# Trials on a nanobody against a bacterial Rossmann fold protein

The target was a bacterial Rossmann fold nucleotide-binding protein.

Target sequence: MTTPPASARPRQVCVLGSAEPGSPAYDLAASAGELIARLGLTLVSGCGSPATRVAAERALAAGGTVVSIVPSDDIGLKDWPCTVLIPCGMGDARNLLMALAGDACLVIGGRAGTKSEVCLAWLHRRPLLPLTGCGGWSDRLDQDPPDERGNSPILPWNSVATLESQLRALGLVTQ

Starting nanobody, numbered sequentially along the chain: QVQLQESGGGLVQPGGSLRLSCAASGTTIKYIAMGWYRQAPGKERELVASIFSDGGTKYAESVEGRFTISRDNVKNTLYLQMNSLKPEDTAMYYCRDYYKNSWGQGTQVTVSS

This is the structural model for those sequences.
């Protein structure tokens, strides 16, 4: 056997970024979380920003699996929107786990924490799916990648329909 | 440990109204996301309405405009106001805590002509 069966586990999508409640980017993050769950994909989220939390909540409402990787060591963390909690105890180094734990990474806006996760995902050749058309940092990621080395595919989306098309084009959806 | 107790179901004529309640313990509903689901005989359980930690709501298309989800954070109780009820709304109704994946026992709603 030269390749392990890729379909043996549900594929995993990390949701990275930040957006304010009430903004179009926030609403699309929420809808992305629901879509990920409906496609049978596992959502990976730090849940530390409103956008990454609402994506996790919408995925849970749709019956999805949500893995949350948090920087603290506290397994007893309460009121956290996940099916699996990973308290890695690594502080900011948790961002490497967020970058690596996805077969692909959604990027919704973003500030320094998101940029670090995106750069780490880039170094590890993870596909990047930046939300475009809403402003914020992710809006120009396809035109301004982390550097010139061409490590990751960059697949922009601006709607739930285009996000679904990108996830399917990556071969992540088996249903 | 989260416990959810639904009440307020019953028999009602088409066009009537009911208000379902879900009393929660072991969780503070203000900080989490919750919803109402229903299951008719022979069918899969389906989502009816959600309320999220930011207070935002989402409804199934079949009930939008007729049903309203809300919560009373003082009483720690989730509500579903159901107006303009139709026979196809007949089902067992459950509340769910999305964070713990906890379900109530259900309350029966029957809409009969």
């Amino acid at each position: 056997m030269t390749t392990p069966p890729a379909s043996a586990r549900p594929r995993q999508v990390c949701v990275l970024g930040s957006a304010e409640p009430g903004s179009p980017a926030y609403d699309l993050a929420a809808s992305a979380g629901e879509l990920i769950a409906r496609l049978g994909l596992t959502l990976v989220s730090g849940c530390g920003s409103p956008a990454t939390r609402v994506a996790a909540e919408r995925a849970l409402a749709a019956g999805g699996t949500v893995v949350s990787i948090v920087p603290s060591d506290d397994i007893g963390l309460k009121d956290w929107p996940c099916t699996v909690l990973i308290p890695c105890g690594m502080g900011d180094a948790r961002n490497l786990l967020m970058a690596l734990a996805g077969d692909a990474c959604l990027v919704i806006g973003g500030r320094a924490g998101t940029k670090s996760e995106v750069c780490l995902a880039w170094l590890h050749r993870r596909p990047l799916l930046p939300l475009t058309g809403c402003g914020g940092w992710s809006d120009r990621l396809d035109q301004d990648p982390p550097d010139e080395r061409g490590n990751s595919p960059i697949l922009p989306w601006n709607s739930v329909a285009t996000l679904e098309s990108q996830l399917r084009a990556l071969g992540l959806v088996t249903q | 440990q989260v416990q959810l107790q639904e009440s307020g179901g019953g028999l009602v004529q088409p066009g009537g109204s009911l208000r379902l309640s879900c009393a929660a313990s072991g969780t503070t509903i203000k900080y989490i996301a919750m919803g109402w689901y229903r299951q008719a005989p022979g069918k899969e359980r389906e989502l009816v309405a959600s309320i999220f930690s930011d207070g935002g709501t989402k409804y199934a298309e079949s009930v939008e405009g007729r049903f309203t989800i809300s919560r009373d954070n003082v009483k720690n109780t989730l509500y579903l106001q159901m107006n303009s009820l139709k026979p196809e709304d007949t089902a067992m109704y459950y509340c769910r805590d999305y964070y713990k994946n906890s379900w109530g026992q259900g309350t029966q709603v029957t809409v009969s002509s």

All structures and binding effects described here were predicted by computation, not measured in a laboratory.

## Trial 1: R96T/Y98D

R96T/Y98D made predicted binding much weaker than for the starting nanobody, which remained the parent sequence. In CDR3, Arg96 had hydrogen-bonded to the backbone of target Leu60, and Tyr98 had rested against target Ala61. No reliable complex emerged, but threonine probably lacked arginine's reach, and aspartate may have suited the nonpolar patch poorly.

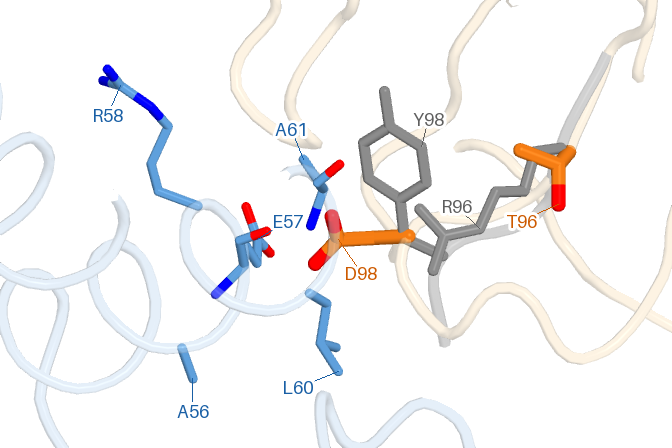
R96T/Y98D overlaid on the parent pose near target Leu60 and Ala61, with old side chains gray, new ones orange and target residues blue. The close-ups each come from a single predicted structure, whose polar contacts are dashed; the text counts only contacts that most of the models share.

## Trial 2: T28I/K100Y

With T28I/K100Y, predicted binding was far weaker. Neither Thr28 in CDR1 nor Lys100 in CDR3 had touched the target consistently, and the variant's placement was uncertain, so the contacts did not explain the loss.

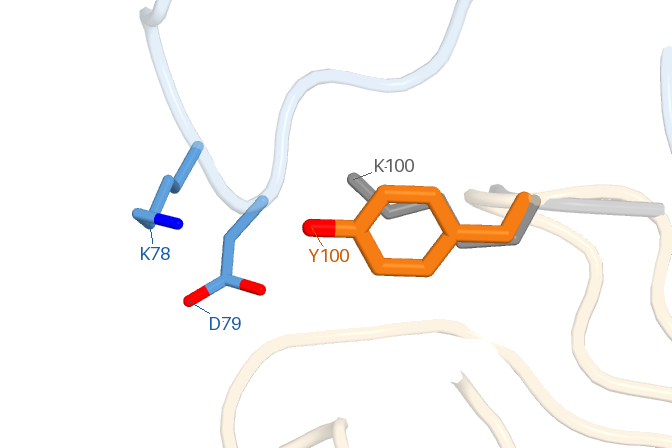
K100Y overlaid on the parent pose near target Lys78 and Asp79.

## Trial 3: S50P/Y99H

S50P/Y99H weakened predicted binding sharply. Tyr99 in CDR3 had hydrogen-bonded to target Arg53 and Glu57 while lying against Glu57 and the target loop residues Asp79, Trp80 and Pro81. Ser50 in CDR2 had only grazed target Ala61. Histidine may have been too short to bridge helix and loop, or proline may have distorted the binder's backbone; there was no dependable pose to check.

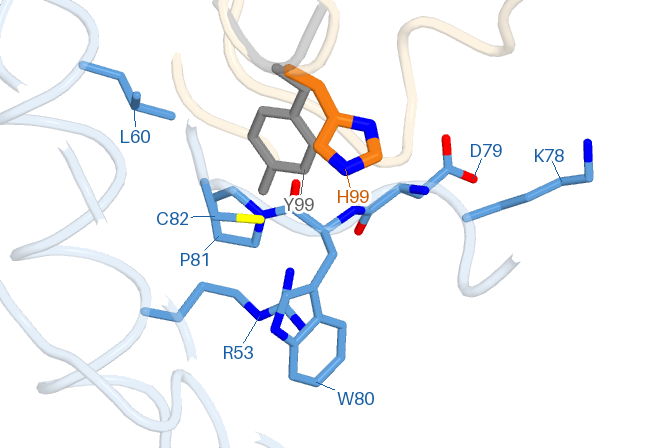
Y99H overlaid on the parent pose near target Arg53, Asp79, Trp80 and Pro81.

## Trial 4: S53R/R96K

Predicted binding was much weaker for S53R/R96K. Ser53 in CDR2 had held target Glu57 through both backbone and side-chain hydrogen bonds. Arginine can pair with glutamate, but perhaps could not fit so close, while the shorter lysine may have missed binder Arg96's bond to target Leu60. The new contacts were unresolved.

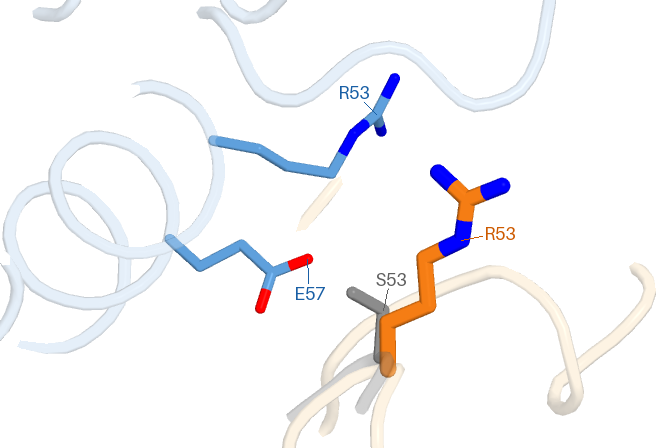
S53R overlaid on the parent pose beside target Arg53 and Glu57.

## Trial 5: Y31A/F52H

Y31A/F52H gave far weaker predicted binding and no convincing complex. Tyr31 in CDR1 had leaned on target Asp79, and Phe52 in CDR2 had covered target Glu57 and Arg58. Charged side chains have nonpolar stems, which histidine may have covered less well, though the effects of the two changes could not be separated.

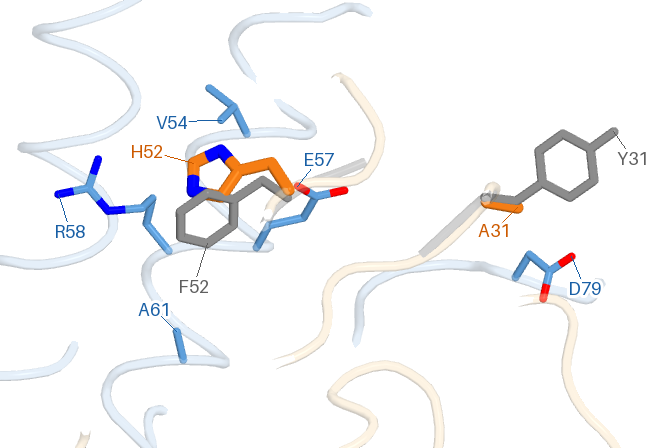
Y31A/F52H overlaid on the parent pose near target Glu57, Arg58 and Asp79.

## Trial 6: K58Q/Y99M

After K58Q/Y99M, predicted binding was much weaker. Lys58 in CDR2 had sat against the like-charged target Arg58, so glutamine could have eased a repulsion. Methionine, however, could not reproduce binder Tyr99's ring or hydroxyl, which plausibly outweighed any relief. The variant had no well-defined pose.

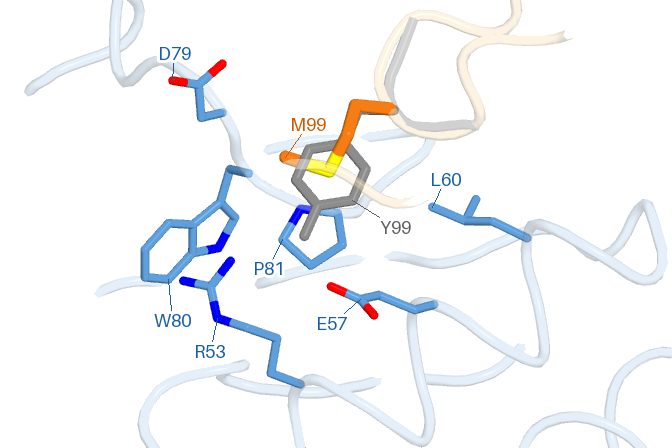
Y99M overlaid on the parent pose near target Arg53, Glu57 and Trp80.

## Trial 7: S50L/Y98V

S50L/Y98V made predicted binding stronger, and both changes entered the parent sequence. Binder Leu50 settled against target Ala61, which serine had only brushed. Binder Val98 touched both Leu60 and Ala61 on the target, where tyrosine had met only Ala61. Better hydrophobic coverage of this helical patch was a likely reason, although neither change was tested alone.

Elsewhere, binder Phe52 also reached target Ala61, and binder Lys58 formed a salt bridge with target Glu34. The gain came despite binder Asp54 nearing the like-charged target Glu57, and despite framework Tyr37 and CDR3 Arg96 losing their hydrogen bonds to the target backbone.

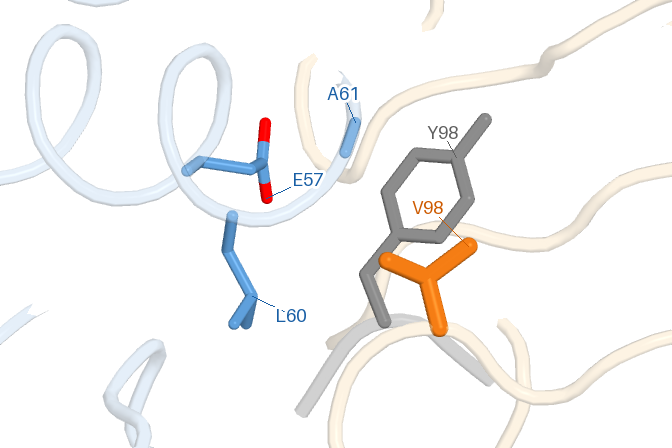
Y98V beside target Glu57, Leu60 and Ala61.

## Trial 8: D54K/Y99K

D54K/Y99K left predicted binding far weaker than for the new parent sequence. Asp54 in CDR2 had hydrogen-bonded to target Tyr26. Lysine removed the negative charge near target Glu57, but probably sacrificed that bond, and a second lysine could hardly imitate binder Tyr99's flat ring against the target loop. No trustworthy arrangement was found.

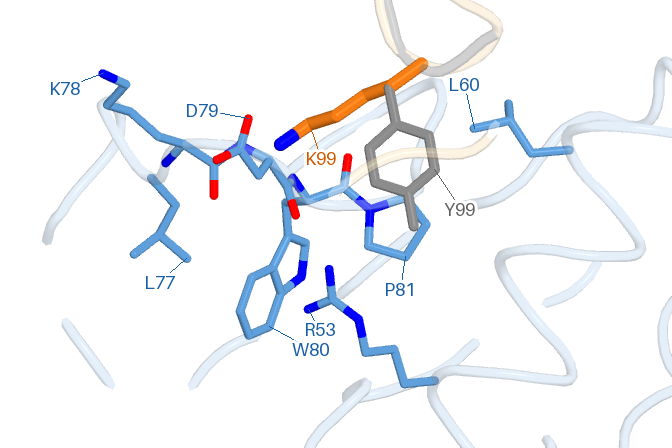
Y99K overlaid on the parent pose near target Asp79, Trp80 and Pro81.

## Trial 9: F52T/K58Y

For F52T/K58Y, predicted binding was much weaker and the pose uncertain. Binder Phe52 had spanned target Glu57, Arg58 and Ala61, a surface that threonine was probably too small to cover. Replacing binder Lys58 removed a like charge near target Arg38, but also ruled out the salt bridge to target Glu34.

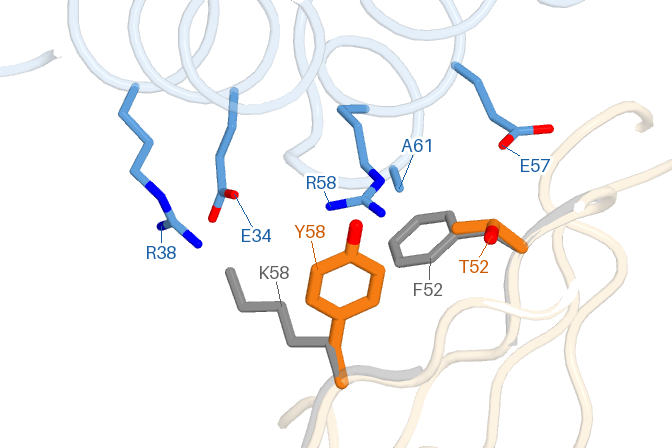
F52T/K58Y overlaid on the parent pose near target Glu34, Arg38, Glu57 and Arg58.

## Trial 10: F52H/S53N

F52H/S53N greatly weakened predicted binding. Both original CDR2 residues had engaged target Glu57, phenylalanine by packing and serine by hydrogen bonding. The new contacts could not be assigned, but a more polar ring and a bulkier neighbor may have disturbed that close fit.

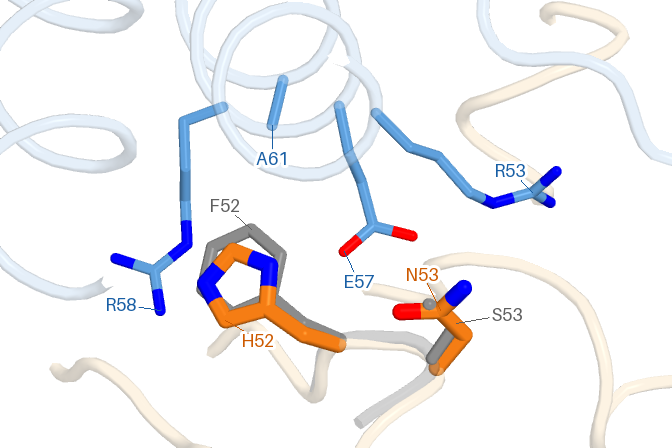
F52H/S53N overlaid on the parent pose near target Glu57, Arg58 and Ala61.

## Trial 11: D54F/Y99V

Predicted binding became far weaker with D54F/Y99V, and no credible complex formed. Neither new side chain could replace the hydrogen bonds from binder Asp54 to target Tyr26 and from binder Tyr99 to target Glu57. Valine was probably also too short to fill tyrosine's place against the target loop.

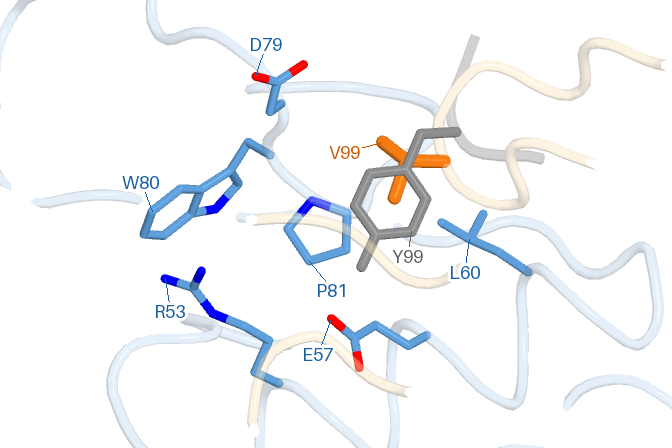
Y99V with target Arg53, Glu57, Asp79, Trp80 and Pro81.

## Trial 12: Y31G/F52M

Y31G/F52M gave much stronger predicted binding, and the pair joined S50L/Y98V in the parent sequence. Binder Met52 lay against target Val54 and Arg58, whereas phenylalanine had covered Glu57, Arg58 and Ala61. Binder Gly31 gave up tyrosine's contact with target Asp79 and only skimmed target Arg53.

Binder Tyr37 and Arg96 regained their hydrogen bonds to the backbone of target Ala61 and Leu60, respectively. Binder Lys58 left target Glu34 and returned to target Arg58, and binder Tyr99 lost touch with target Leu60. Flexible methionine and a less bulky CDR1 may have let the nanobody seat better on the helix, but the credit belonged to the pair.

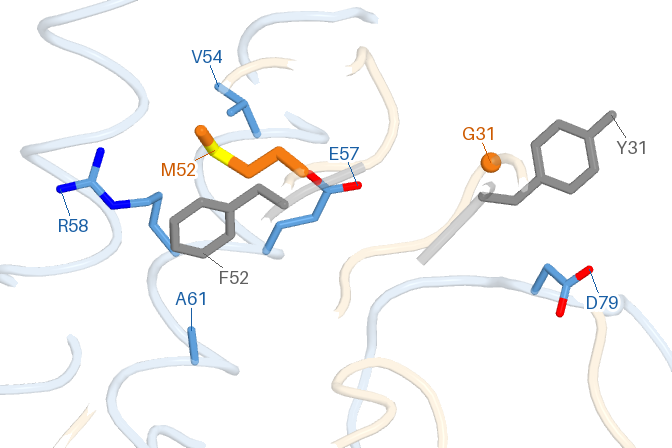
Y31G/F52M with target Val54, Arg58 and Asp79.

## Trial 13: I32R/Y99D

I32R/Y99D made predicted binding much weaker than for the updated parent sequence. Ile32 in CDR1 and Tyr99 in CDR3 had both rested on target Asp79. Arginine offered a complementary charge, but aspartate removed the ring and was likely repelled by target Glu57 and Asp79. The variant could not be placed reliably.

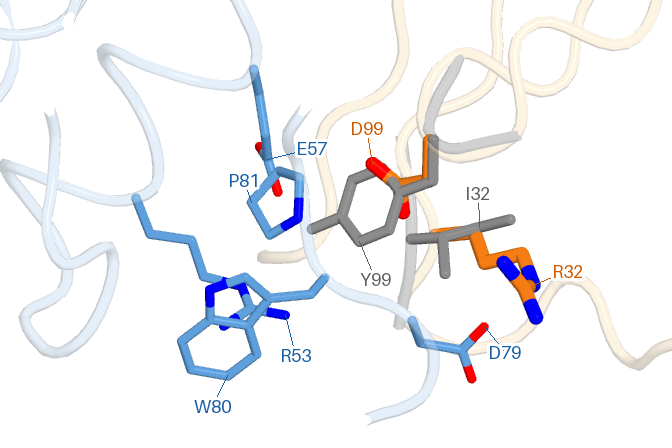
I32R/Y99D overlaid on the parent pose near target Glu57, Asp79 and Trp80.

## Trial 14: V98L/K100Q

With V98L/K100Q, predicted binding was far weaker and the complex poorly defined. In the parent sequence, binder Val98 had fitted against target Leu60 and Ala61, and binder Lys100 by now had a salt bridge to target Asp79. Neutral glutamine could not keep that pairing, and the longer leucine may have crowded the helix.

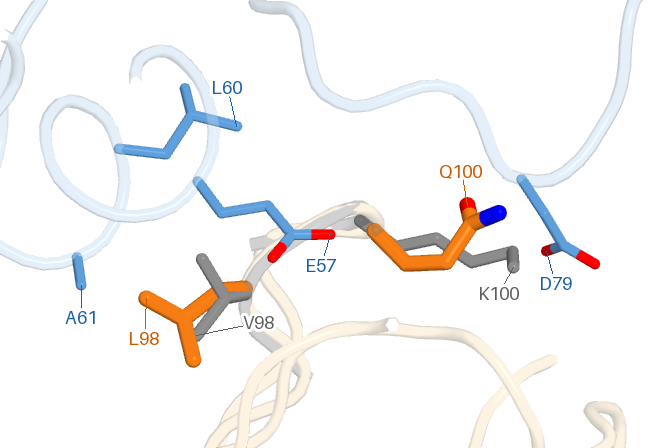
V98L/K100Q overlaid on the parent pose near target Leu60, Ala61 and Asp79.

## Trial 15: A33R/L50I

A33R/L50I weakened predicted binding severely. Ala33 in CDR1 had been tucked against target Glu57, and binder Leu50 against target Ala61. No clear pose resulted, but arginine may have been too large despite its favorable charge, and isoleucine's earlier branch may have altered the packing.

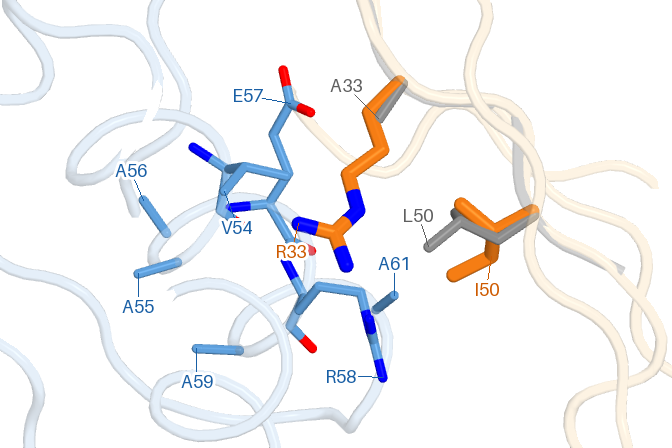
A33R/L50I overlaid on the parent pose near target Glu57 and Ala61.

## Trial 16: A33F/R96V

Predicted binding was much weaker after A33F/R96V, with the new contacts left uncertain. Phenylalanine probably overfilled the space that binder Ala33 had occupied beside target Glu57, and valine's side chain could not donate binder Arg96's hydrogen bond to the backbone of target Leu60.

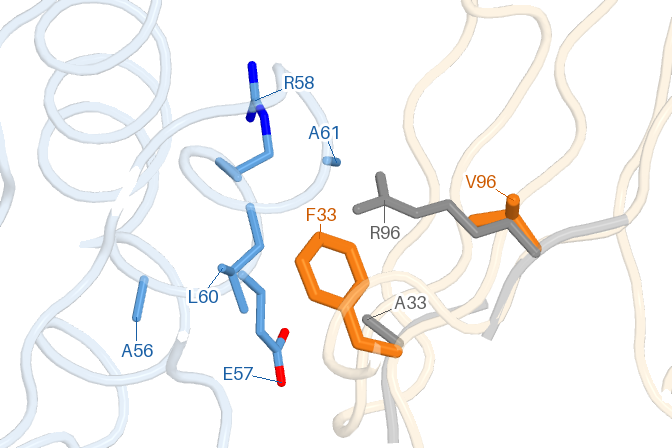
A33F/R96V overlaid on the parent pose near target Glu57 and Leu60.

## Trial 17: M52D/Y99K

M52D/Y99K led to far weaker predicted binding and no settled pose. Aspartate put a short, charged group where binder Met52 had covered target Val54 and Arg58, while lysine replaced binder Tyr99's bridge from helix to loop. Nearby opposite charges on the target apparently could not compensate for the lost packing.

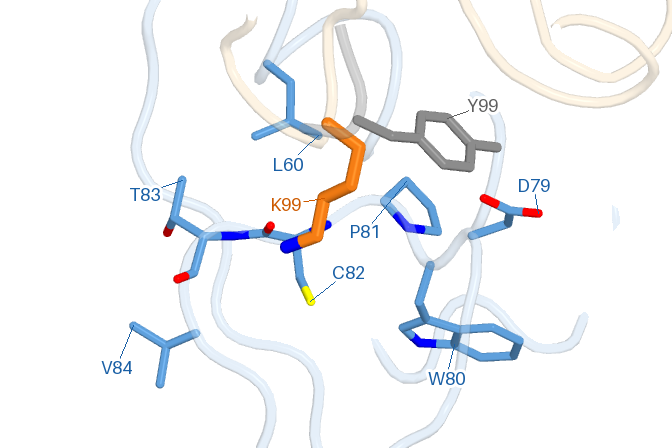
Y99K overlaid on the parent pose near target Leu60, Asp79, Trp80 and Pro81.

## Trial 18: A33N/R96K

For A33N/R96K, predicted binding was much weaker, so the parent sequence stayed as it was. Even asparagine may have been too bulky for binder Ala33's place against target Glu57. Lysine kept binder Arg96's charge, but perhaps not its reach to target Leu60. The modelled complex was too uncertain to tell.

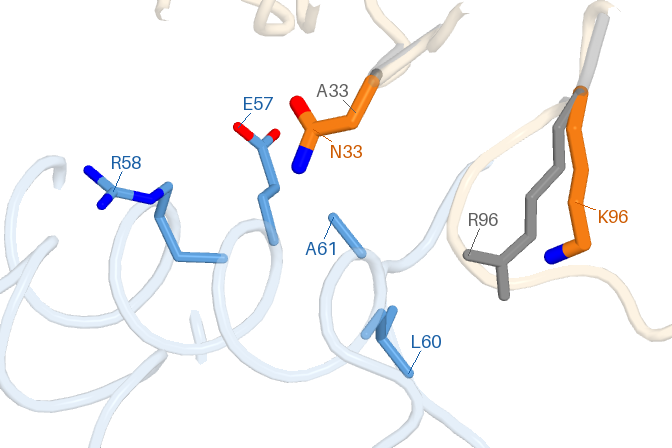
A33N/R96K overlaid on the parent pose near target Glu57 and Leu60.

## The final design: Y31G/S50L/F52M/Y98V

The best design carried the changes from trials 7 and 12. Its predicted binding was much stronger than the starting nanobody's, and its interface was modelled with confidence.

Final sequence: QVQLQESGGGLVQPGGSLRLSCAASGTTIKGIAMGWYRQAPGKERELVALIMSDGGTKYAESVEGRFTISRDNVKNTLYLQMNSLKPEDTAMYYCRDVYKNSWGQGTQVTVSS

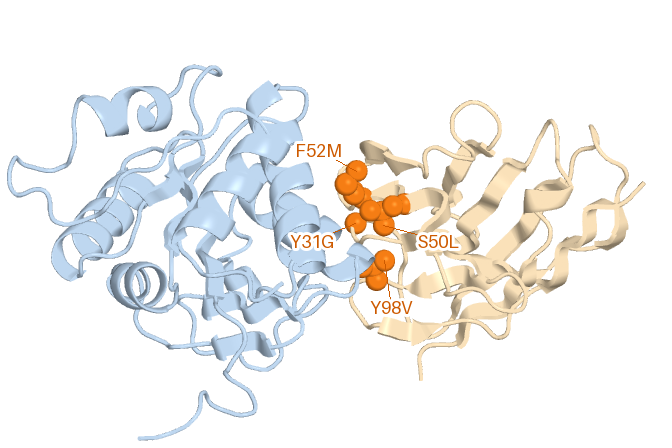
The whole final complex, with the target pale blue, the binder pale orange and side chains that differ from the start as orange spheres.

## What this target wants from a binder

The predictions favored aliphatic side chains along the target helix: binder Leu50 and Val98 over target Ala61, with Val98 also on Leu60, and binder Met52 on target Val54 and Arg58, accompanied by glycine at binder position 31. Around target Glu57, they favored small binder residues, Ala33 for packing and Ser53 for hydrogen bonds.

Binder Tyr99 linked target Arg53 and Glu57 to the Asp79–Pro81 loop, and every variant that replaced it had much weaker predicted binding. The favored design also kept hydrogen bonds from binder Tyr37 and Arg96 to the helix backbone and from binder Asp54 to target Tyr26, with binder Ile32 and the positive Lys100 at target Asp79.

The predictions argued against larger residues at binder positions 33 and 53, polar ones at 52, and replacing Arg96 or Tyr99. Adding a charge opposite to a nearby target charge was not enough. Since all changes came in pairs, these preferences for individual positions remained inferences.